Engineer: The target is the helicase ATP-binding domain of vaccinia virus nucleoside triphosphatase I.

Target sequence: FLGLDSMHSLLLFHETGVGKTMTTVYILKHLKDIYTNWAIILLVKKALIEDPWMNTILRYAPEITKDCIFINYDDQNFRNKFFTNIKTINSKSRICVIIDECHNFISKSLIKEDGKIRPTRSVYNFLSKTIALKNHKMICLSATPIVNSVQEFTMLVNLLRPG

Starting nanobody: EVKLVESGGGLVQPGGSLRLSCAASGGIFGFSAMGWYRQTPGKQRDLVADISSGGRTNYGDSVKGRFTISRDNTKNTVYLQMNSLKPEDTAVYYCARSKSGRLAIDESLYNYWGQGTQVTVSS

The predicted pose of the binder on its target:
Amino acid sequence: FLGLDSMHSLLLFHETGVGKTMTTVYILKHLKDIYTNWAIILLVKKALIEDPWMNTILRYAPEITKDCIFINYDDQNFRNKFFTNIKTINSKSRICVIIDECHNFISKSLIKEDGKIRPTRSVYNFLSKTIALKNHKMICLSATPIVNSVQEFTMLVNLLRPG
Amino acid sequence: EVKLVESGGGLVQPGGSLRLSCAASGGIFGFSAMGWYRQTPGKQRDLVADISSGGRTNYGDSVKGRFTISRDNTKNTVYLQMNSLKPEDTAVYYCARSKSGRLAIDESLYNYWGQGTQVTVSS
Repeated sequence: FLGLDSMHSLLLFHETGVGKTMTTVYILKHLKDIYTNWAIILLVKKALIEDPWMNTILRYAPEITKDCIFINYDDQNFRNKFFTNIKTINSKSRICVIIDECHNFISKSLIKEDGKIRPTRSVYNFLSKTIALKNHKMICLSATPIVNSVQEFTMLVNLLRPG
Repeated sequence: EVKLVESGGGLVQPGGSLRLSCAASGGIFGFSAMGWYRQTPGKQRDLVADISSGGRTNYGDSVKGRFTISRDNTKNTVYLQMNSLKPEDTAVYYCARSKSGRLAIDESLYNYWGQGTQVTVSS
């Protein structure tokens, strides 16, 4: 279904476990058959990069490792690392963005106690305005379908809307 | 903990050959893009070559046709075969490793670095 031109984003909701990772890797494996020139950007917390993500990819879809870019969205240099990686991607390439525990990513993008714009907000704006509105794919994973506020829910919907 | 140890540097005459090795430990080597950079005193590091987890390679313009990067995932090792060496190739050569499998090309995207090995091309 994500292989169809009319489908740009997907929310995968599962209770905790490896089912979301496996489903995502299976989808990516099938998208590889459609896209010959692409990059996969995985926004994942550091503790989850090797297990489950790298291990599941190596076991079930080792052929996509060369297309993967892992970025820890809790990294204090997250904004700079994200945009540096974007610059390495050919402008004609398709981009598939995976956001693991996307409710956490959205929460970090919204709230700044001192009123300053968080680095994750800059990336959220790019994703919602550039990636979501172009012929790219986005897969958001969450164990929790309801976020802490109406504003966080609106931000999630804006990521998932087809362009 | 990821650790990178370079070896194979030394003194060689112009026109000679050297093979550098970089032994990697820690992390998942088969997922990582690997690279070789070099630096002369007072200059920035320059890309020599990098190689994706899938084996796709990229080379700096000054070494194309003379140097070959390769990897052996069973030994967790990346190699740089350097042929037709010139005095301009004299530098400290650094092994670099990315958390990602895609070619980084940009120095800032390599997460881990070795201590370097000296290559000197001189008569």

Analyst: All structures and binding outcomes here are computed, not measured.

Engineer: The first step is L109M, numbering sequentially along each chain. L109, in the binder's CDR3, rests against target T84 and N85. Is the variant better, worse or a tie?

Analyst: Far worse, by prediction. No reliable pose emerges with methionine. Both side chains are hydrophobic, so this helical patch may prefer leucine's branched shape to a longer, more flexible chain. The starting design remains the incumbent.

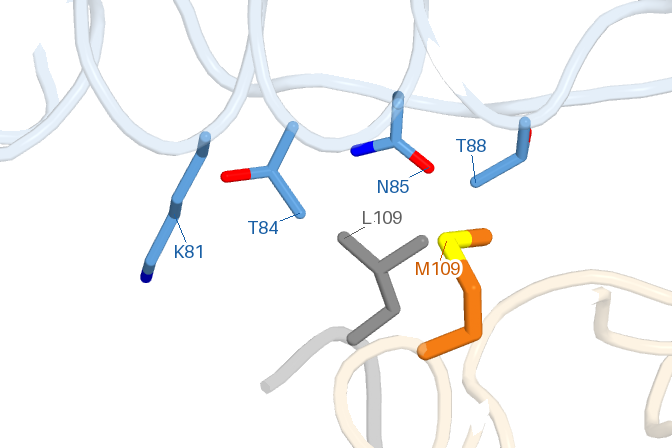
L109M beside target K81, T84, N85 and T88, with the old side chain gray, the new one orange and target residues blue. Throughout, dashed lines are the polar contacts of just the one model drawn; the text counts only contacts that most of the models share.

Engineer: Next is G101Y in CDR3, where glycine makes a backbone-to-backbone hydrogen bond with target C68. Keep or toss?

Analyst: Toss; predicted binding worsens sharply, and the binder cannot be placed with confidence. Two backbones lying this close probably leave no room for an aromatic ring.

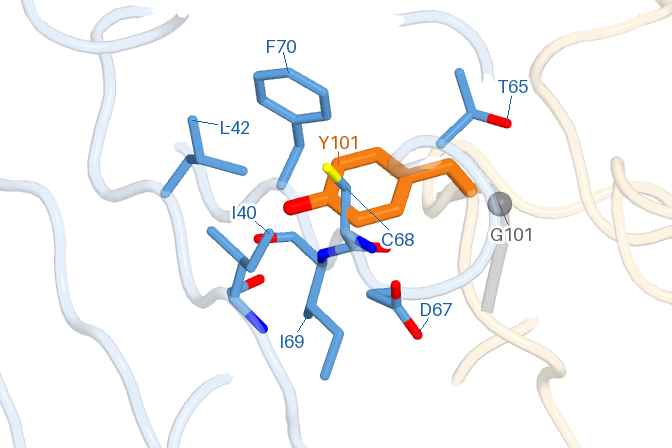
G101Y laid onto the earlier pose, near target T65, C68, I69 and F70.

Engineer: Binder S100 lies against target I69 and hydrogen-bonds to the backbone of F70. How does S100G change affinity?

Analyst: It is expected to lower it greatly, so serine stays. There is no dependable pose to inspect. In this particular sequence, the loop may rely on serine's contacts or on its more restricted backbone.

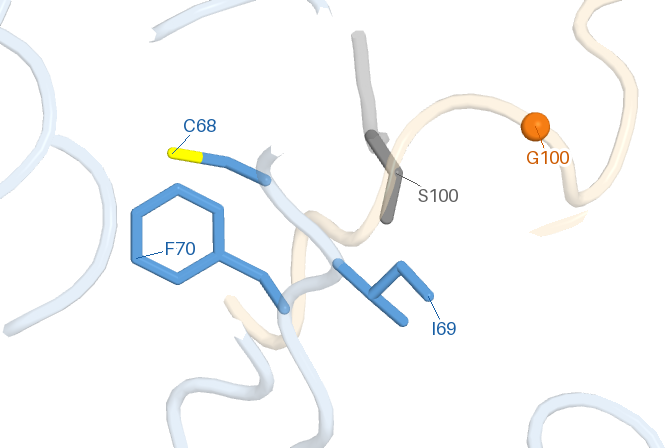
S100G laid onto the earlier pose, beside target C68, I69 and F70.

Engineer: Now S100Y with S108G, both in CDR3. S100 has those contacts with target I69 and F70, while S108 only grazes target T84. Does binding go up, down or stay flat?

Analyst: Down steeply in the prediction, with no convincing complex, and both are dropped. Tyrosine could crowd the target strand, or glycine could loosen the loop; the pair does not separate these.

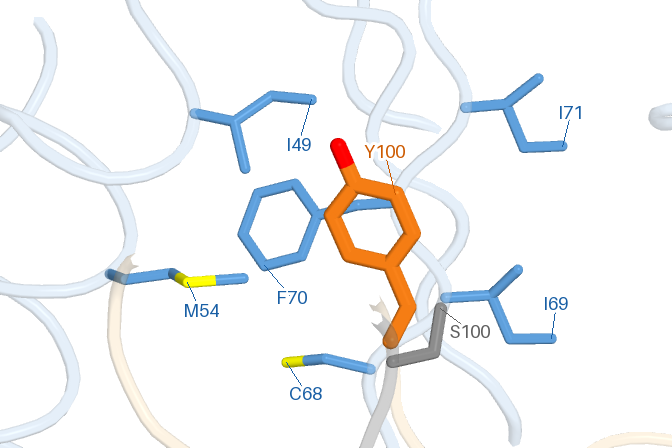
S100Y laid onto the earlier pose, near target I49, M54, I69 and F70.

Engineer: This step combines G30R in CDR1 with K99Y in CDR3. G30 has no lasting contact, and K99 sits near target K46, another positive charge. Is this a better binder than the incumbent?

Analyst: Yes, it is predicted to be far better, and it becomes the incumbent. R30 now lies against target L58, and Y99 against target I49. Tyrosine plausibly trades charge repulsion for hydrophobic packing, while arginine's long stem can cover a leucine. The gain belongs to the pair.

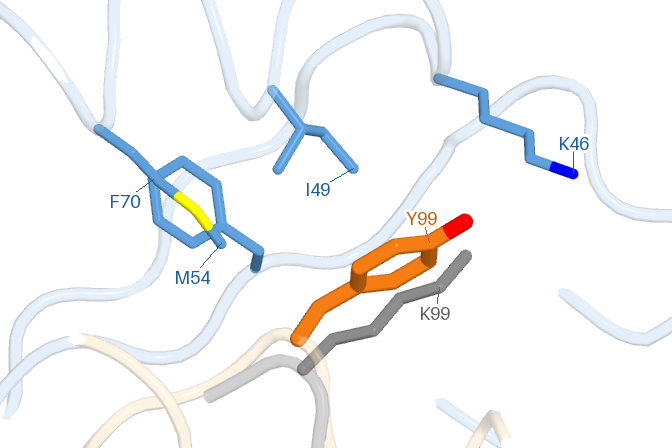
K99Y among target K46, I49, M54 and F70.

Engineer: Next come G27R and L109S. G27, in CDR1, brushes target E50, and L109 rests on target T84 and N85. Describe the binding compared with the incumbent.

Analyst: It is modelled as much weaker, so neither carries forward. No trustworthy pose results. A small polar serine would give up leucine's packing, which fits the sensitivity seen with methionine, but G27R may also contribute.

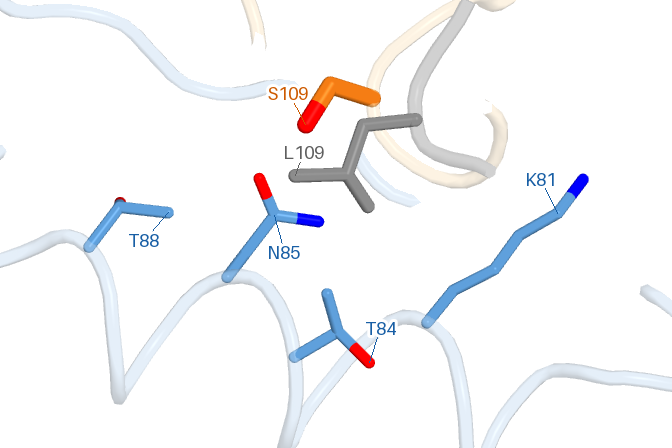
L109S beside target K81, T84, N85 and T88.

Engineer: In CDR2, G54 makes only glancing contact with target K66. Tag G54D as better, worse or a tie.

Analyst: Better, as computed, and D54 joins the incumbent. It settles against target K66, where a negative side chain probably complements the lysine. Elsewhere, binder R102 gains packing against target D67, and binder R56 comes near the like charge of K66, a possible cost.

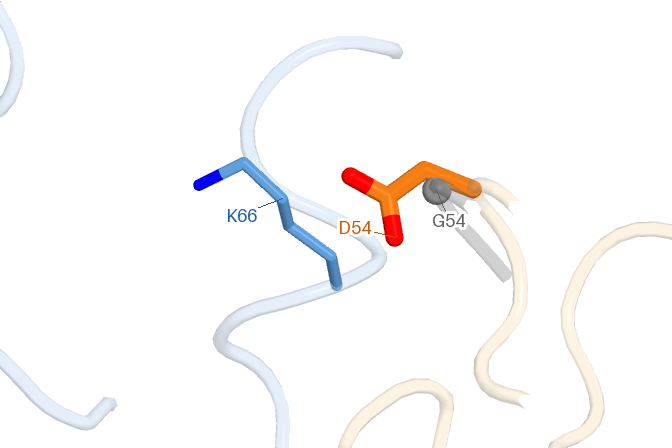
G54D next to target K66.

Engineer: Then D54E with N111R. D54 leans on target K66, and N111, in CDR3, hardly reaches target K81. Keep or toss?

Analyst: Toss; predicted binding falls heavily, and the pose is too uncertain to read. Glutamate keeps the charge but may carry it too far out, while arginine may be repelled by K81. Either or both could be responsible.

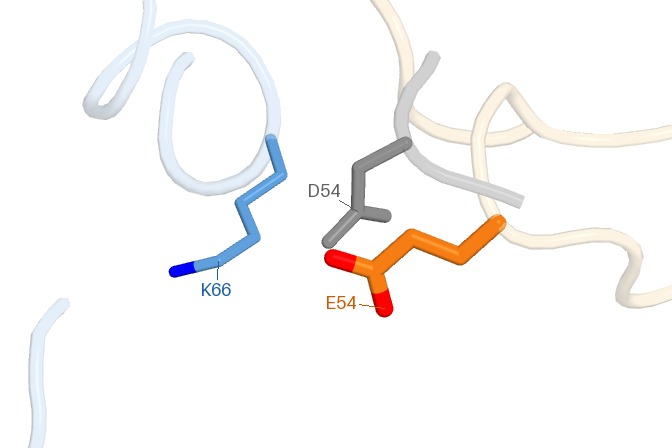
D54E next to target K66.

Engineer: I105, in CDR3, has no consistent contact with the target. What does I105P do to affinity?

Analyst: It lowers the predicted affinity a great deal, so isoleucine stays. Proline meets target T88, and target E50 gains a hydrogen bond from the backbone of binder I28 and a salt bridge with binder R97. However, binder S53 loses its hydrogen bonds to target T65 and K66, and binder R56 moves away from K66. Proline's rigidity may reshape CDR3 and tilt CDR2 off the target.

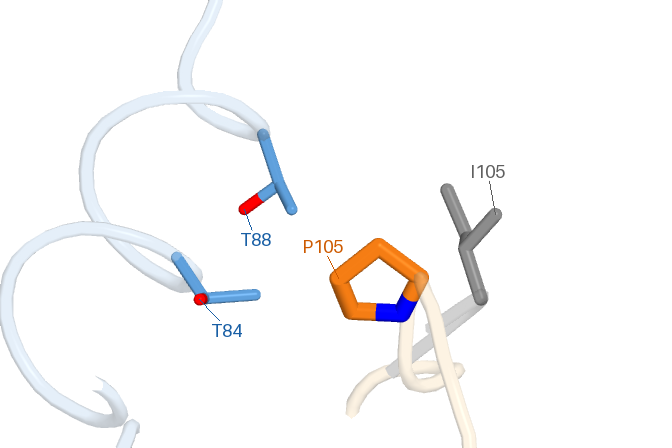
I105P near target T84 and T88.

Engineer: S100G comes up again, now on the current incumbent. The serine still touches target I69 and bonds to the F70 backbone. Up, down or flat?

Analyst: Up, in this prediction, and G100 is carried forward. Glycine only skims target C68 and F70, but its neighbours adjust. Y99 trades target K46 for F70, G101 adds a backbone hydrogen bond with target T65, and R102 meets target A39 while losing its bonds to T88. Glycine probably lets the loop reseat. Since it hurt the starting design, its benefit appears to depend on some or all of R30, D54 and Y99.

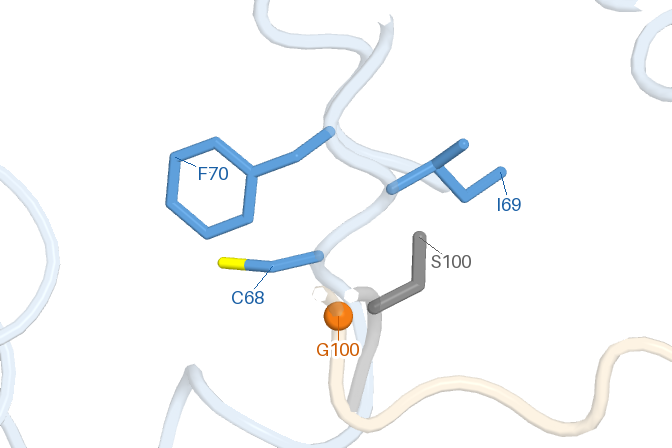
S100G beside target C68, I69 and F70.

Engineer: R56, in CDR2, holds no stable target contact in this incumbent. Is the R56S version a better binder?

Analyst: No, they are predicted to be on par, and R56 is retained. Serine makes no regular contact either, which suggests that this side chain contributes little to the interface.

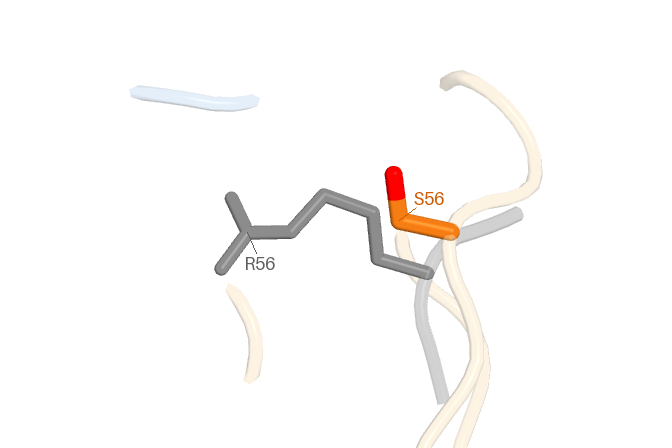
R56S, with no target residue close enough to be drawn.

Engineer: Binder G101 now shares backbone hydrogen bonds with target T65 and C68. Describe how G101P binds relative to the incumbent.

Analyst: Much more weakly, as modelled, so it is rejected. Proline presses against T65, but those backbone bonds disappear. It has no amide hydrogen to donate, and its ring probably distorts the loop. Binder S53 also loses its hydrogen bonds, and R102 leaves target A39. New contacts from binder I28 and R97 around target E50 and N55 do not compensate.

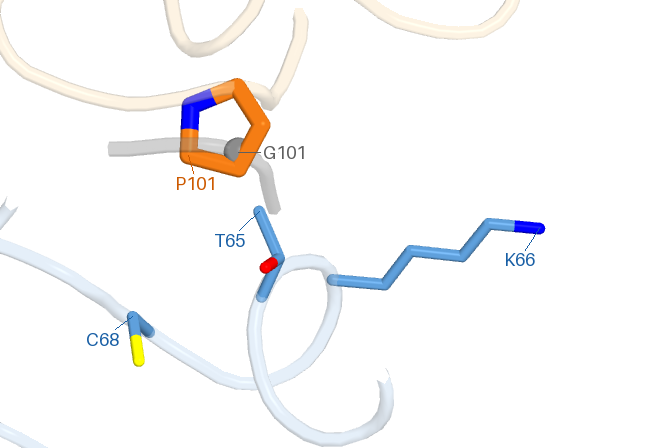
G101P beside target T65, K66 and C68.

Engineer: Binder G100 sits lightly against target C68 and F70. Is G100T better, worse or a tie?

Analyst: Far worse, by prediction; glycine stays. Threonine restores packing against target I69, and binder R102 regains a bond to the T88 backbone. But Y99 leaves target F70, G101 loses its bond with target T65, and S53 loses its bond to target K66. A side chain here seems to undo the loop's reseating, and branched threonine may be harder to accommodate than serine.

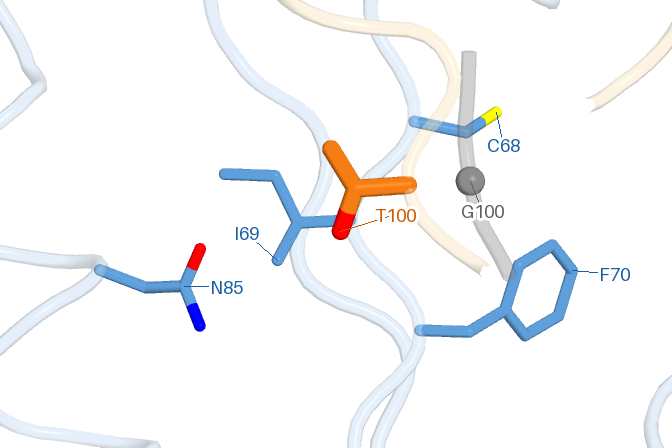
G100T near target C68, I69, F70 and N85.

Engineer: G101H replaces the binder glycine that bonds with the backbones of target T65 and C68. Keep or toss?

Analyst: Toss; computed binding is much poorer, with no credible pose. Tyrosine, proline and histidine all fare badly here, suggesting that the close approach needs glycine's small size or backbone freedom.

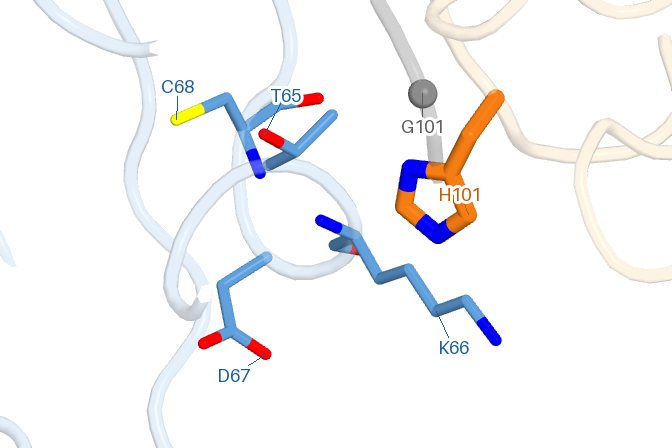
G101H beside target T65, K66, D67 and C68.

Engineer: F31, in CDR1, nestles among target M54, I57, L58, T65, C68 and F70. How does F31A change affinity?

Analyst: It is expected to lower it, so F31 remains. Alanine reaches only L58 and T65. Binder I28 also loses its packing against target E50, as does L109 against T84. A methyl group probably leaves empty much of the largely hydrophobic pocket that the ring fills.

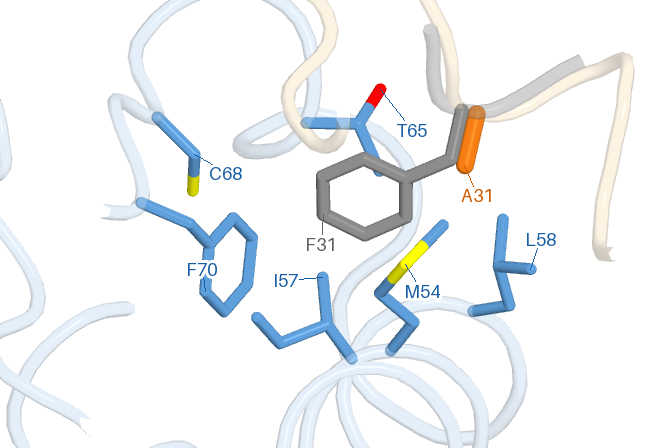
F31A among target M54, I57, L58, T65, C68 and F70.

Engineer: Now R30F with R102G. R30 rests on target L58. R102, in CDR3, lies across target A39, D67 and I69 and shares a backbone hydrogen bond with C68. Up, down or flat?

Analyst: Far down, as predicted, and neither is kept. F30 still meets L58, but G102 has only faint contact with target T65, K66 and C68. Binder I28, S53 and L109 lose contacts too, although S108 gains one with target K81. Losing arginine's long side chain may unseat CDR3, but this pair alone cannot assign the blame.

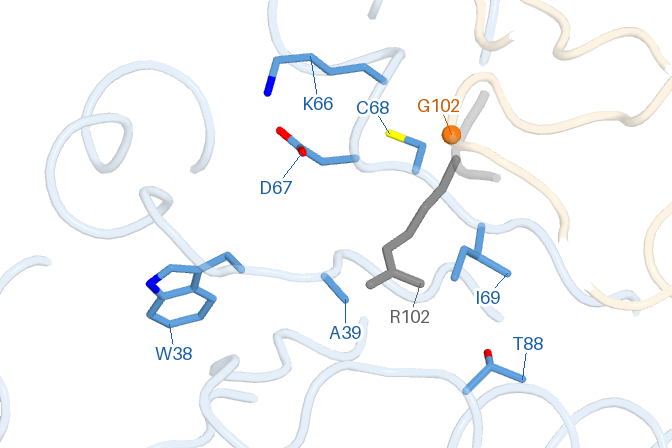
R102G near target A39, D67, C68 and I69.

Engineer: Take R30F by itself, again replacing the arginine against target L58. Is that a better binder than the incumbent?

Analyst: No, it is predicted to be poorer, and R30 stays. Phenylalanine also lies against L58, so the contacts do not explain the loss. The drop is smaller than with the pair, suggesting that R102G adds harm of its own.

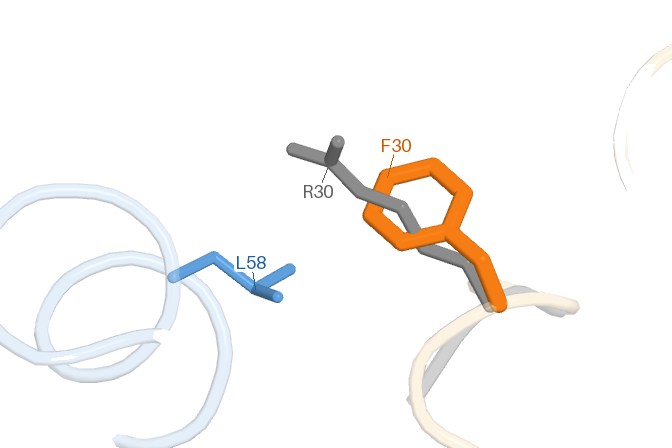
R30F next to target L58.

Engineer: Which design comes out best overall?

Analyst: The one carrying G30R, G54D, K99Y and S100G. It is predicted to bind far better than the start, with a confidently modelled interface.

Final sequence: EVKLVESGGGLVQPGGSLRLSCAASGGIFRFSAMGWYRQTPGKQRDLVADISSDGRTNYGDSVKGRFTISRDNTKNTVYLQMNSLKPEDTAVYYCARSYGGRLAIDESLYNYWGQGTQVTVSS

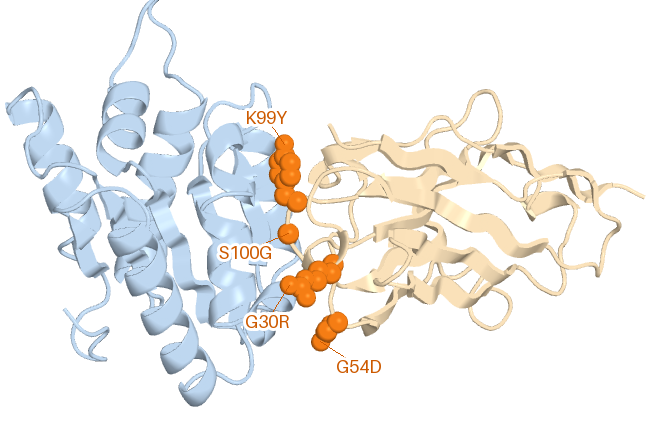
The whole final complex, with the target pale blue, the binder pale orange and side chains that differ from the start as orange spheres.

Engineer: What does this target want from a binder?

Analyst: The predictions favor a CDR3 that brings its backbone close to target T65 and the strand running from C68 to F70. That means glycine at binder position 101, with the long arginine at 102 lying across target A39, D67 and I69. At 99, the favored design has an uncharged aromatic against target I49 and F70, though that substitution only appears alongside R30. Glycine at 100 helps once R30, D54 and Y99 are present, but hurts in the starting sequence.

Around that core, they favor a large hydrophobic ring at binder position 31, and arginine over phenylalanine at 30, while I28 covers target E50, M54 and L58. In CDR2, S53 supplies hydrogen bonds to target T65 and K66, and a short acidic residue at 54 suits K66. Binder D106 and L109 meet the target helix around T84, with leucine preferred even to methionine.

The predictions argue against bulk at binder positions 100 and 101, proline at 101 or 105, and trimming F31 or, probably, R102. New contacts elsewhere are not enough in any variant that gives up the hydrogen bonds of S53 or G101.